The binder covers a largely helical face of cobalamin adenosyltransferase, a bacterial enzyme, where hydrophobic side chains lie among charged ones and loops line the edges. The binder is an antibody Fv, altered by scripted swaps. Every structure and verdict here is a computed prediction, with no experiment behind it.

Target sequence: MVTLADARRVIAAAEQKAGEIGQPMNIAVADAGGNLVAHVRMDGAWMGSVDISIKKAWTSRAFDIATKDLAPLSQPGKDFFGIHASNDGRVMIFAGGIPLKRDGQVVGAIGVSGGSGKQDHEVAEAGAKAF

Starting antibody: VH: DVQLQESGPSLVKPSQTLSLTCSVTGDTVSSKPWSWIRKFPGNRLEYMGFVFFEGRTSYNPSLKSRISITRDTSKNQYYLDLNSVTTEDTATYYCANFPGDYWGQGTLVTVSA VL: DIVLTQSPATLSVTPGNSVSLSCRASQSIDDYLHWYQQKSHESPRLLIKYADTRESGIPSRFSGSGSGTDFTLSINSVETEDFGMYFCQQRYDSTSTFGGGTKLEIK

Co-folded model of the target and the binder:
């Protein structure tokens, strides 16, 4: 189970990475049900990325896949094209969402938004490693 | 811990269907993508495909007319059916999670008359 | 399909020395390149994901680098348990492909 203490630790590690690369981020942590546990918006982070970070966490838990890995499966002409229109538009098909695992099981997810896809994923990885 | 175990026949005749089962313990088959990958003699690996949410699949185009990957969530298993096999389908078959963090032990399937 | 070309096909090394293994993609795959080790009679083991990110539990002597088309797996101070096959895999396309492998063997 993802506790608030877990979420704070994950977010702190992600914030540190975001600071190191000079990119303000929105960082969200969701539990096993896909419900938000915690979110931070770093000063200067894009307001539109509040929702996006939360939805990236939701997407990663809902499909137990990093959103970076979902992206190539869901492009026009690919087998999962259209997935981004499902679930009332909650499915994010670009990098920044990563499942959180404990004992081999996905128990939650982190979602990061505010930079390039590479930056978002890098920050999310830093958070996930601290879980 | 997650464990994946392949099972099925070790010998299949040409033109028949190769059918394999992957039994998953320590994880669930229902919502996650699960893959089949094979290794030919000579160490060439081929990604065959995976099954994902609602039983939807993605297949290697070279296999698309012959392959079926399905699952049974009540048994926590997923399956490979490869139709119309030839001797070129002789390989060690692995089940694995998508994207490839955990692999089964592999099972050698020989296609021979 | 995206073709991955690994070189060399075989690499002989004395334990304690360092090696680099190459994987070249037929088109840009950004950083969607992953490295696997497979020892005799074992299943493949993920070492490096997304070109440069070491998987949990993988010794620090393994590192990856590169982006686009040219990728390198480096092993500093090769140990006897490191001998075996190494494969790269691209996950840039929904149809994933593997390289032909590099055999790392004792010199």
């Amino acid at each position: 189970m993802v506790t608030l203490a877990d979420a704070r630790r994950v977010i702190a590690a992600a914030e540190q990475k975001a600071g190191e690369i000079g990119q303000p981020m929105n960082i969200a942590v969701a539990d096993a049900g896909g419900n938000l546990v915690a979110h931070v918006r770093m000063d200067g982070a894009w307001m539109g990325s509040v929702d996006i970070s939360i939805k990236k966490a939701w997407t990663s838990r809902a499909f137990d896949i990093a959103t970076k890995d979902l992206a190539p499966l869901s492009q026009p002409g690919k087998d999962f094209f259209g997935i981004h229109a499902s679930n009332d538009g909650r499915v994010m098909i670009f990098a920044g969402g990563i499942p959180l695992k404990r004992d081999g099981q996905v128990v939650g997810a982190i979602g990061v938004s505010g930079g390039s896809g590479k930056q978002d994923h890098e920050v999310a990885e830093a958070g996930a490693k601290a879980f | 811990d997650v464990q994946l175990q392949e099972s099925g026949p070790s010998l299949v005749k040409p033109s028949q269907t190769l059918s394999l089962t992957c039994s998953v313990t320590g994880d669930t088959v229902s919502s996650k993508p699960w893959s089949w990958i094979r290794k030919f003699p000579g160490n060439r690996l081929e990604y065959m495909g995976f099954v994902f949410f609602e039983g939807r699949t993605s297949y290697n185009p070279s296999l698309k007319s012959r392959i079926s990957i399905t699952r049974d969530t009540s048994k926590n298993q997923y399956y490979l059916d490869l139709n119309s096999v030839t001797t070129e389908d002789t390989a060690t078959y692995y089940c694995a999670n998508f994207p490839g963090d955990y692999w089964g032990q592999g099972t050698l399937v020989t296609v021979s008359a | 399909d995206i073709v991955l070309t690994q070189s060399p096909a075989t690499l002989s090394v004395t334990p304690g020395n360092s090696v680099s293994l190459s994987c070249r993609a037929s088109q840009s795959i950004d950083d969607y390149l992953h490295w696997y080790q497979q020892k005799s009679h074992e299943s493949p083991r993920l070492l490096i994901k997304y070109a440069d990110t070491r998987e949990s539990g993988i010794p620090s002597r393994f590192s990856g680098s590169g982006s686009g088309t040219d990728f390198t797996l480096s092993i500093n101070s090769v140990e006897t348990e490191d001998f075996g096959m190494y494969f790269c895999q691209q996950r840039y396309d929904s149809t994933s492909t593997f390289g032909g492998g590099t055999k790392l063997e004792i010199k």

H: and L: mark the antibody's heavy and light chains, and unprefixed residues belong to the target. Numbering runs sequentially along each chain. Each variant is compared with the parent sequence, the best design so far.

## Polar side chains on both chains

H:S58 hydrogen-bonds to D79, L:Y50 lies against K68 and H121 while bonding to D69, and L:Y92 grazes P72. Does combining H:S58A, L:Y50L and L:Y92S help or harm predicted binding?

It harms it greatly, and the model cannot place the antibody with confidence. Removing hydroxyls that reach target aspartates is a plausible cause, though no swap is isolated.

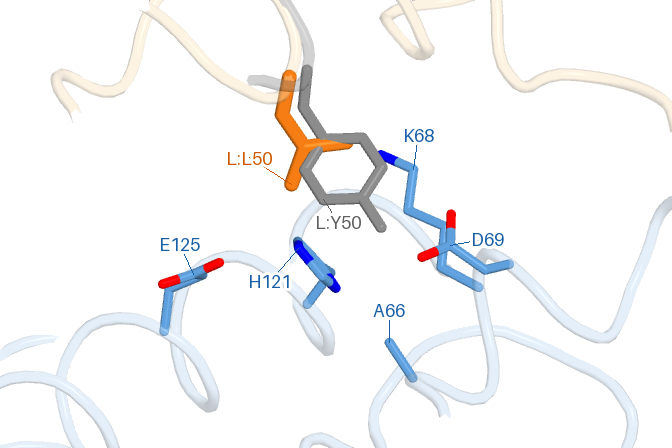
L:Y50L is overlaid on the earlier pose near K68, D69 and H121, with the old side chain gray, the new one orange and target residues blue. Each close-up shows one of several predicted models, with close polar atoms joined by dashes; some don't hold up in repeat predictions, and the text doesn't count them.

## Trading hydroxyls

H:F53, in CDR-H2, nestles against F63, F80 and I83. L:Y32, in CDR-L1, touches K68 and P72 and hydrogen-bonds to K68's backbone. What would you anticipate from H:F53Y with L:Y32F?

A predicted decline. H:Y53 keeps only F63, and L:F32 loses the hydrogen bond. A hydroxyl seems unwelcome in the hydrophobic cluster but useful beside the backbone.

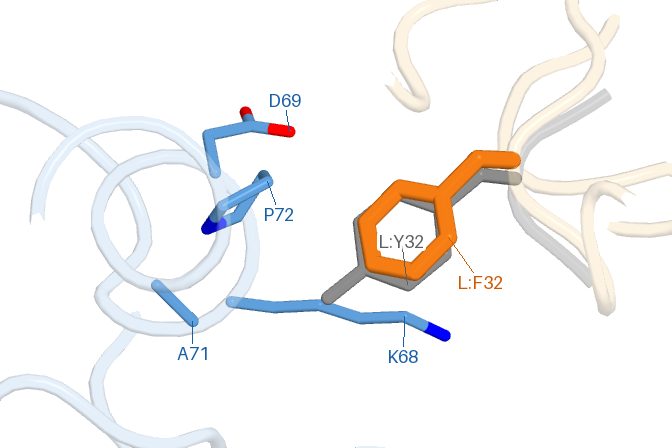
L:Y32F is shown with K68, D69, A71 and P72.

## Light-chain rings

L:Y50W enlarges the CDR-L2 ring that bonds to D69, and L:Y92F alters the one skimming P72. Would this variant hurt the antibody's grip?

Yes, predicted binding weakens. L:W50 adds contact with A66 but no longer hydrogen-bonds to D69, while L:F92 remains marginal. Extra surface apparently cannot replace a well-placed hydroxyl.

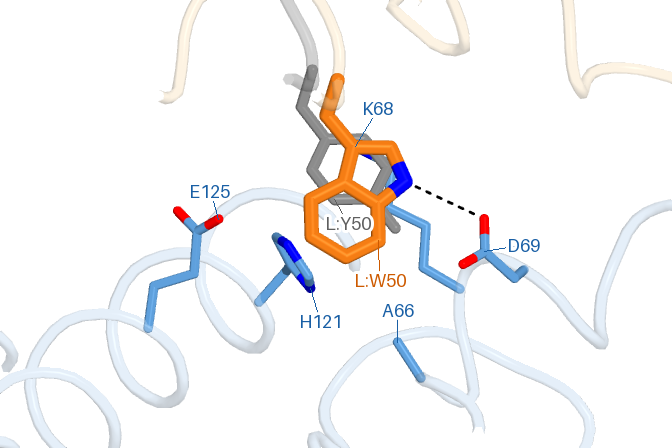
L:Y50W is shown with A66, K68, D69, H121 and E125.

## Along CDR-L3

L:R91 only brushes P72, and L:T95 has no lasting target contact. Is the antibody a worse binder after L:R91G and L:T95P?

No, it is predicted to bind better, and both swaps enter the parent sequence. Neither adds a contact. Elsewhere, H:Y102 bonds to G104's backbone and L:K49 loses its salt bridge to E125. The contacts leave the gain unexplained, though proline might steady the loop.

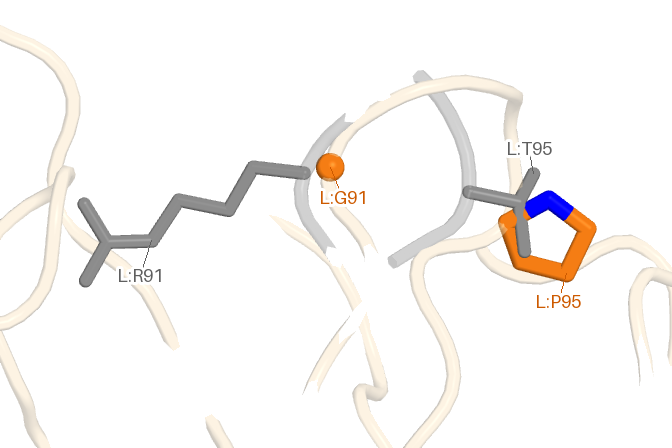
L:R91G and L:T95P are shown, with no target residue near enough to draw.

## Basic residues of the heavy chain

H:K32 rests against D64, while H:R56 touches F80 and hydrogen-bonds to D79's backbone. Does a variant with H:K32G and H:R56K outperform the parent sequence?

Yes, in the prediction it does, and both carry forward. H:G32 just skims F63 and D64, and H:K56 keeps F80 without the hydrogen bond. H:P33 now meets I65, so perhaps glycine lets CDR-H1 settle closer.

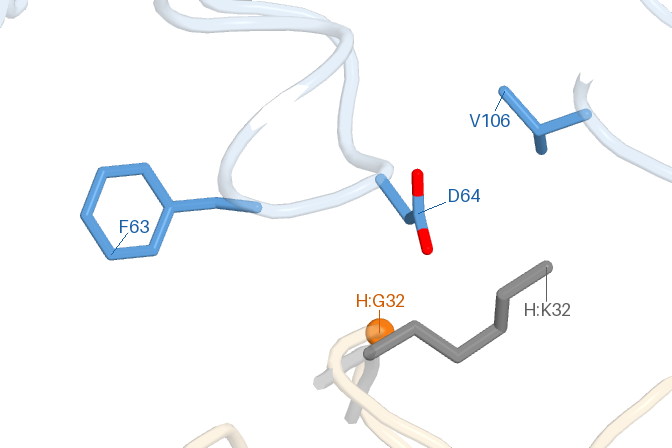
H:K32G is shown with F63, D64 and V106.

## Phenylalanines at the center

H:F50 covers L73 and F80, and H:F98, in CDR-H3, currently touches I65 and D69. Are H:F50P and H:F98I together a gain, a loss or a wash?

A large predicted loss. Neither replacement holds a steady contact, and H:P33 leaves I65. The smaller side chains probably cannot span the gap, and proline may also distort its strand.

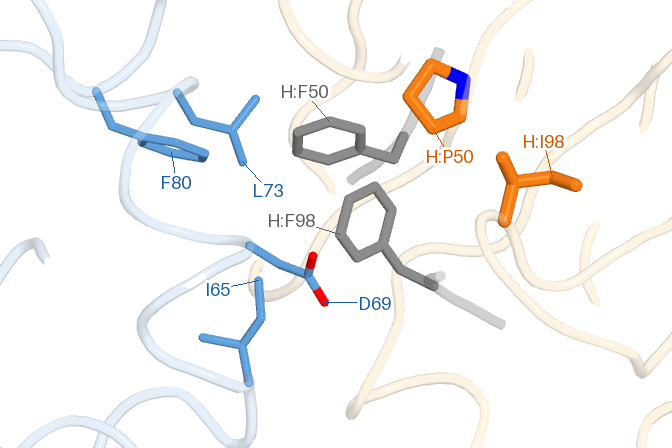
H:F50P and H:F98I are shown with I65, D69, L73 and F80.

## A ring and a salt bridge

H:F53 sits among F63, F80 and I83, and L:D93 pairs with K78. Do H:F53L and L:D93S help or harm?

They harm predicted binding severely. The antibody adopts a different pose, with H:L53 out of steady contact and L:S93 grazing K17. Either original residue, or both, may have anchored the earlier orientation.

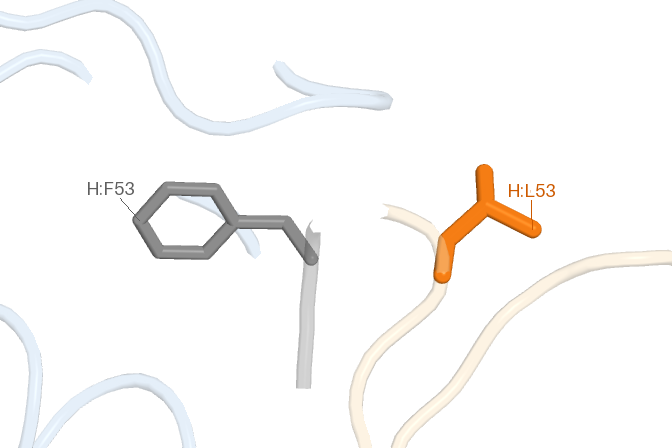
H:F53L is shown with the old binder overlaid on the new pose and no target residue near enough to draw.

## Within CDR-H1

H:S30 lightly touches D64, and H:G32 skims F63 and D64. What should we expect from H:S30P with H:G32D?

The model predicts a decline. H:D32 forms a salt bridge with K101 and H:P30 brushes G104, but H:F98 loses I65. Replacing glycine and adding proline may constrain the loop at a cost the new charge pair cannot repay.

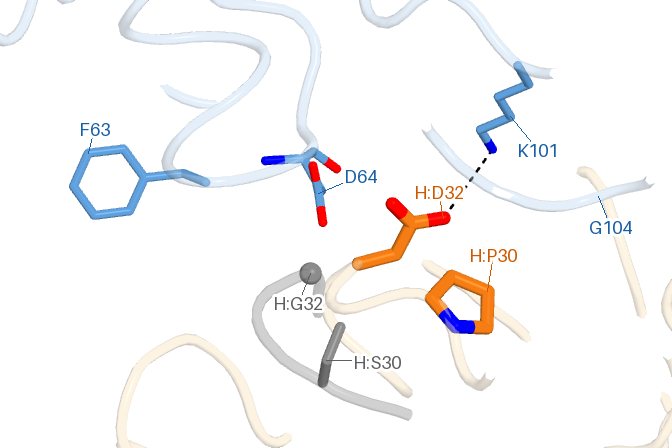
H:G32D and H:S30P are shown with F63, D64, K101 and G104.

## Rearranging charges

H:K56 touches F80, L:G91 grazes P72, and H:D101, initially paired with K101, now lacks a steady partner. Would H:K56R, H:D101T and L:G91R hurt the grip?

No, predicted binding improves, and all three join the parent sequence. H:R56 keeps F80, H:T101 makes no steady contact, and H:F98 shifts from I65 to L73. L:R91 now forms a salt bridge with D69, absent in the starting design. That may contribute, but arginine's value here seems to depend on its surroundings.

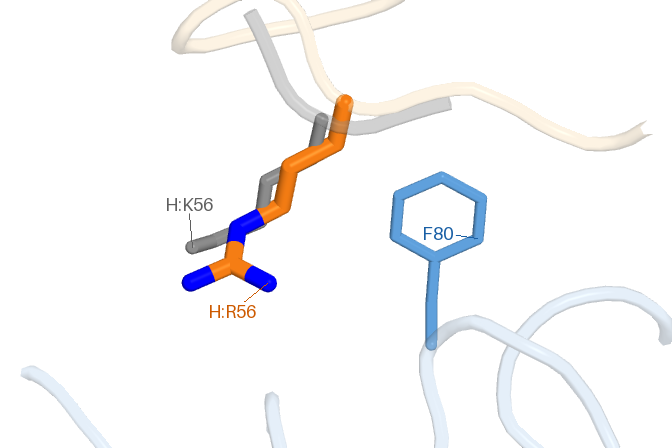
H:K56R is shown beside F80.

## Around the K68 helix

L:Y32 bonds to K68's backbone, and L:R91 pairs with D69. Is binding worse after L:Y32M and L:R91L?

Yes, it is predicted to be worse. L:M32 still touches K68 and P72, and L:L91 merely grazes P72. Neither can supply the former polar interaction, which likely explains the decline.

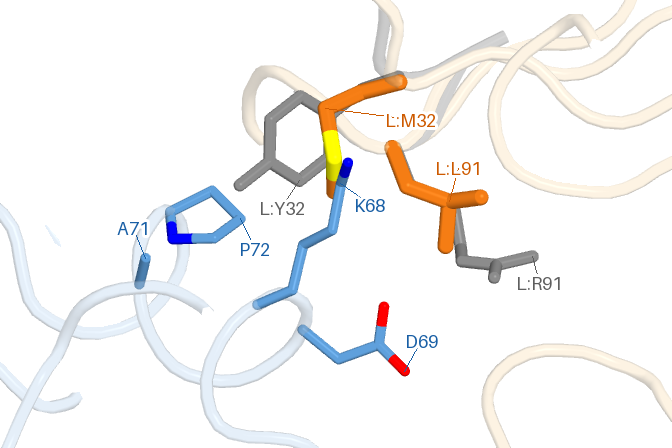
L:Y32M and L:R91L are shown with K68, D69, A71 and P72.

## Aromatics in CDR-H2 and CDR-L3

H:F52 lies against I65 and F80, while L:Y92 brushes P72. Does H:F52Y with L:Y92L outperform the parent sequence?

No, it underperforms in the model. H:Y52 keeps its neighbors and adds a hydrogen bond to F63's backbone, and L:L92 stays peripheral. However, H:F98 trades L73 for I65 and the L:R91 bridge to D69 disappears, so losses elsewhere may outweigh the new bond.

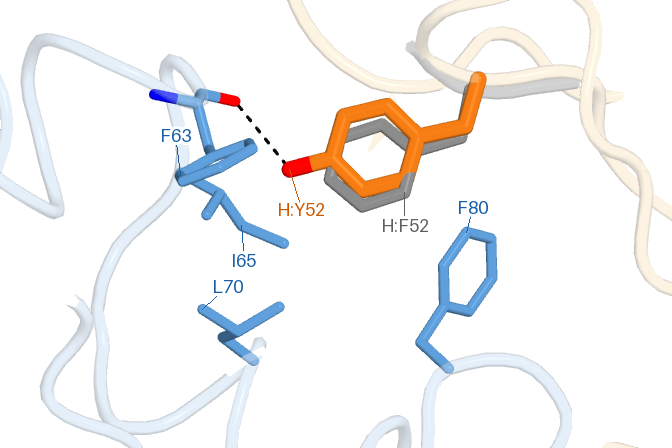
H:F52Y is shown with F63, I65, L70 and F80.

## The third CDR loops

H:F98 touches D69 and L73, and L:S94 skims K78. Do H:F98V and L:S94G make a gain, a loss or a wash?

A predicted loss. L:G94 still skims K78, but H:V98 has no lasting contact. Like isoleucine, valine seems too short to reach the helix.

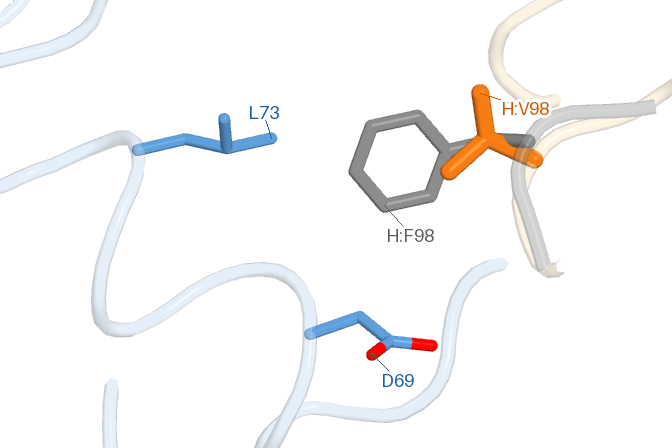
H:F98V is shown with D69 and L73.

## Over L73 and near K129

H:F50 covers L73 and F80, and L:R54 only grazes K129. Does pairing H:F50W with L:R54Y help or harm?

It harms predicted binding badly. H:W50 keeps the same partners and L:Y54 makes a backbone hydrogen bond to K129, yet H:F98 loses L73 and H:S58 loses its packing against D79. Tryptophan may crowd its neighbors, although L:R54Y could share the blame.

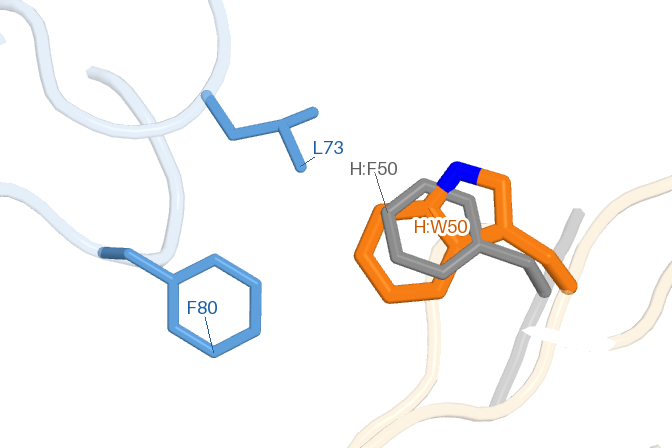
H:F50W is shown with L73 and F80.

## A proline and a tyrosine

H:P33 rests against I65, and H:Y102 currently has no steady partner. What would you anticipate from H:P33H with H:Y102L?

A steep predicted decline. H:H33 bonds to the backbone of F63 and D64, while H:L102 remains unengaged. But H:D27 loses its salt bridge to K101 and H:S31 its hydrogen bond to D64, suggesting that proline helps hold CDR-H1 in shape.

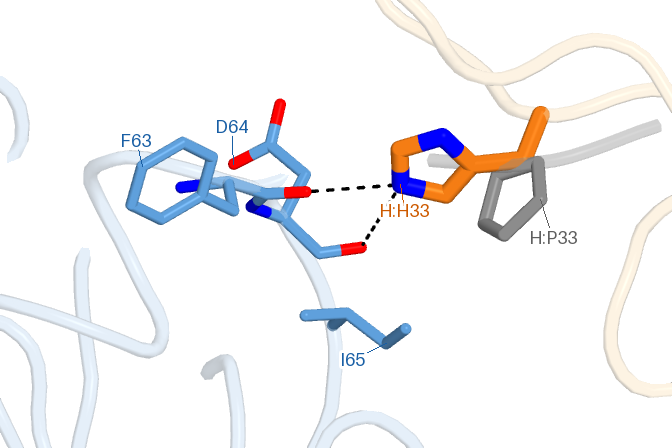
H:P33H is shown with F63, D64 and I65.

## Aromatics on both chains

H:F98 meets D69 and L73, H:Y102 makes no steady contact, and L:Y32 bonds to K68's backbone. Would H:F98W, H:Y102R and L:Y32F hurt the grip?

Yes, predicted binding weakens. H:W98 keeps only D69, H:R102 finds no partner, and L:F32 lacks the hydrogen bond. The L:R91 bridge also goes. A poorer ring fit and the missing hydroxyl may both contribute.

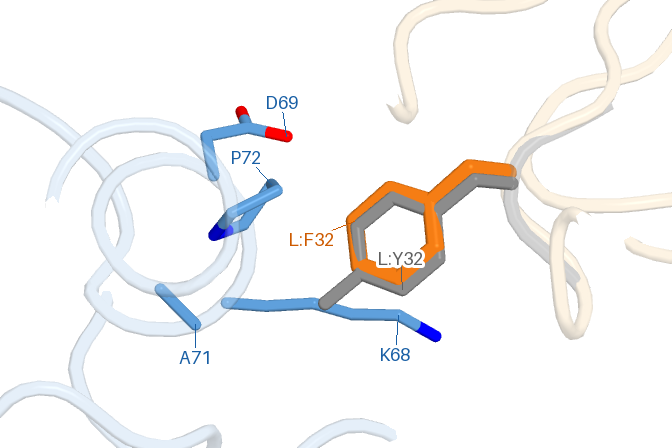
L:Y32F is shown with K68, D69, A71 and P72.

## What this target wants

The best design overall is the variant made with H:K56R, H:D101T and L:G91R. It has a confidently modelled interface and is predicted to bind far better than the start. With both arginines restored, its net swaps are H:K32G, H:D101T and L:T95P.

Its sequence: VH: DVQLQESGPSLVKPSQTLSLTCSVTGDTVSSGPWSWIRKFPGNRLEYMGFVFFEGRTSYNPSLKSRISITRDTSKNQYYLDLNSVTTEDTATYYCANFPGTYWGQGTLVTVSA VL: DIVLTQSPATLSVTPGNSVSLSCRASQSIDDYLHWYQQKSHESPRLLIKYADTRESGIPSRFSGSGSGTDFTLSINSVETEDFGMYFCQQRYDSPSTFGGGTKLEIK

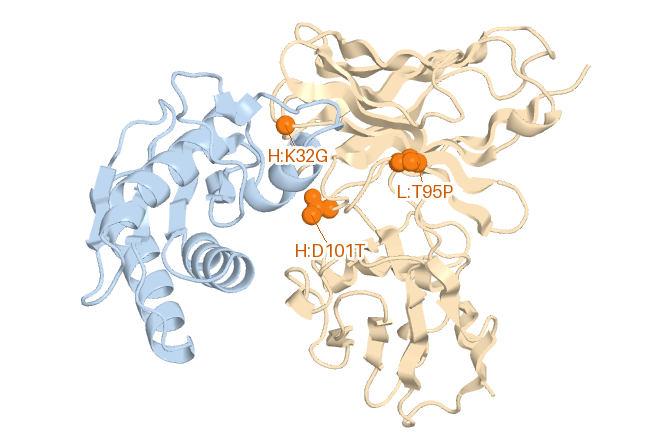
The final complex shows the target in pale blue, the binder in pale orange and the changed side chains as orange spheres.

The predictions favor phenylalanines at H:50, H:52, H:53 and H:98 over the hydrophobic patch of F63, I65, L73, F80 and I83. They favor tyrosines at L:32 and L:50, whose hydroxyls reach K68's backbone and D69, and glycine followed by proline at H:32 and H:33.

Around that core, the favored design matches charges: H:D27 with K101, L:D31 with K68, L:D52 with K118, L:D93 with K78, L:K49 with E125 and L:R91 with D69. H:S31 and H:S58 hydrogen-bond to D64 and D79.

Because the swaps came in groups, these preferences are inferences. The predictions argue against resizing the central rings or adding hydroxyls to them, stripping the contacting tyrosines of theirs, and gaining a polar bond at the expense of established contacts.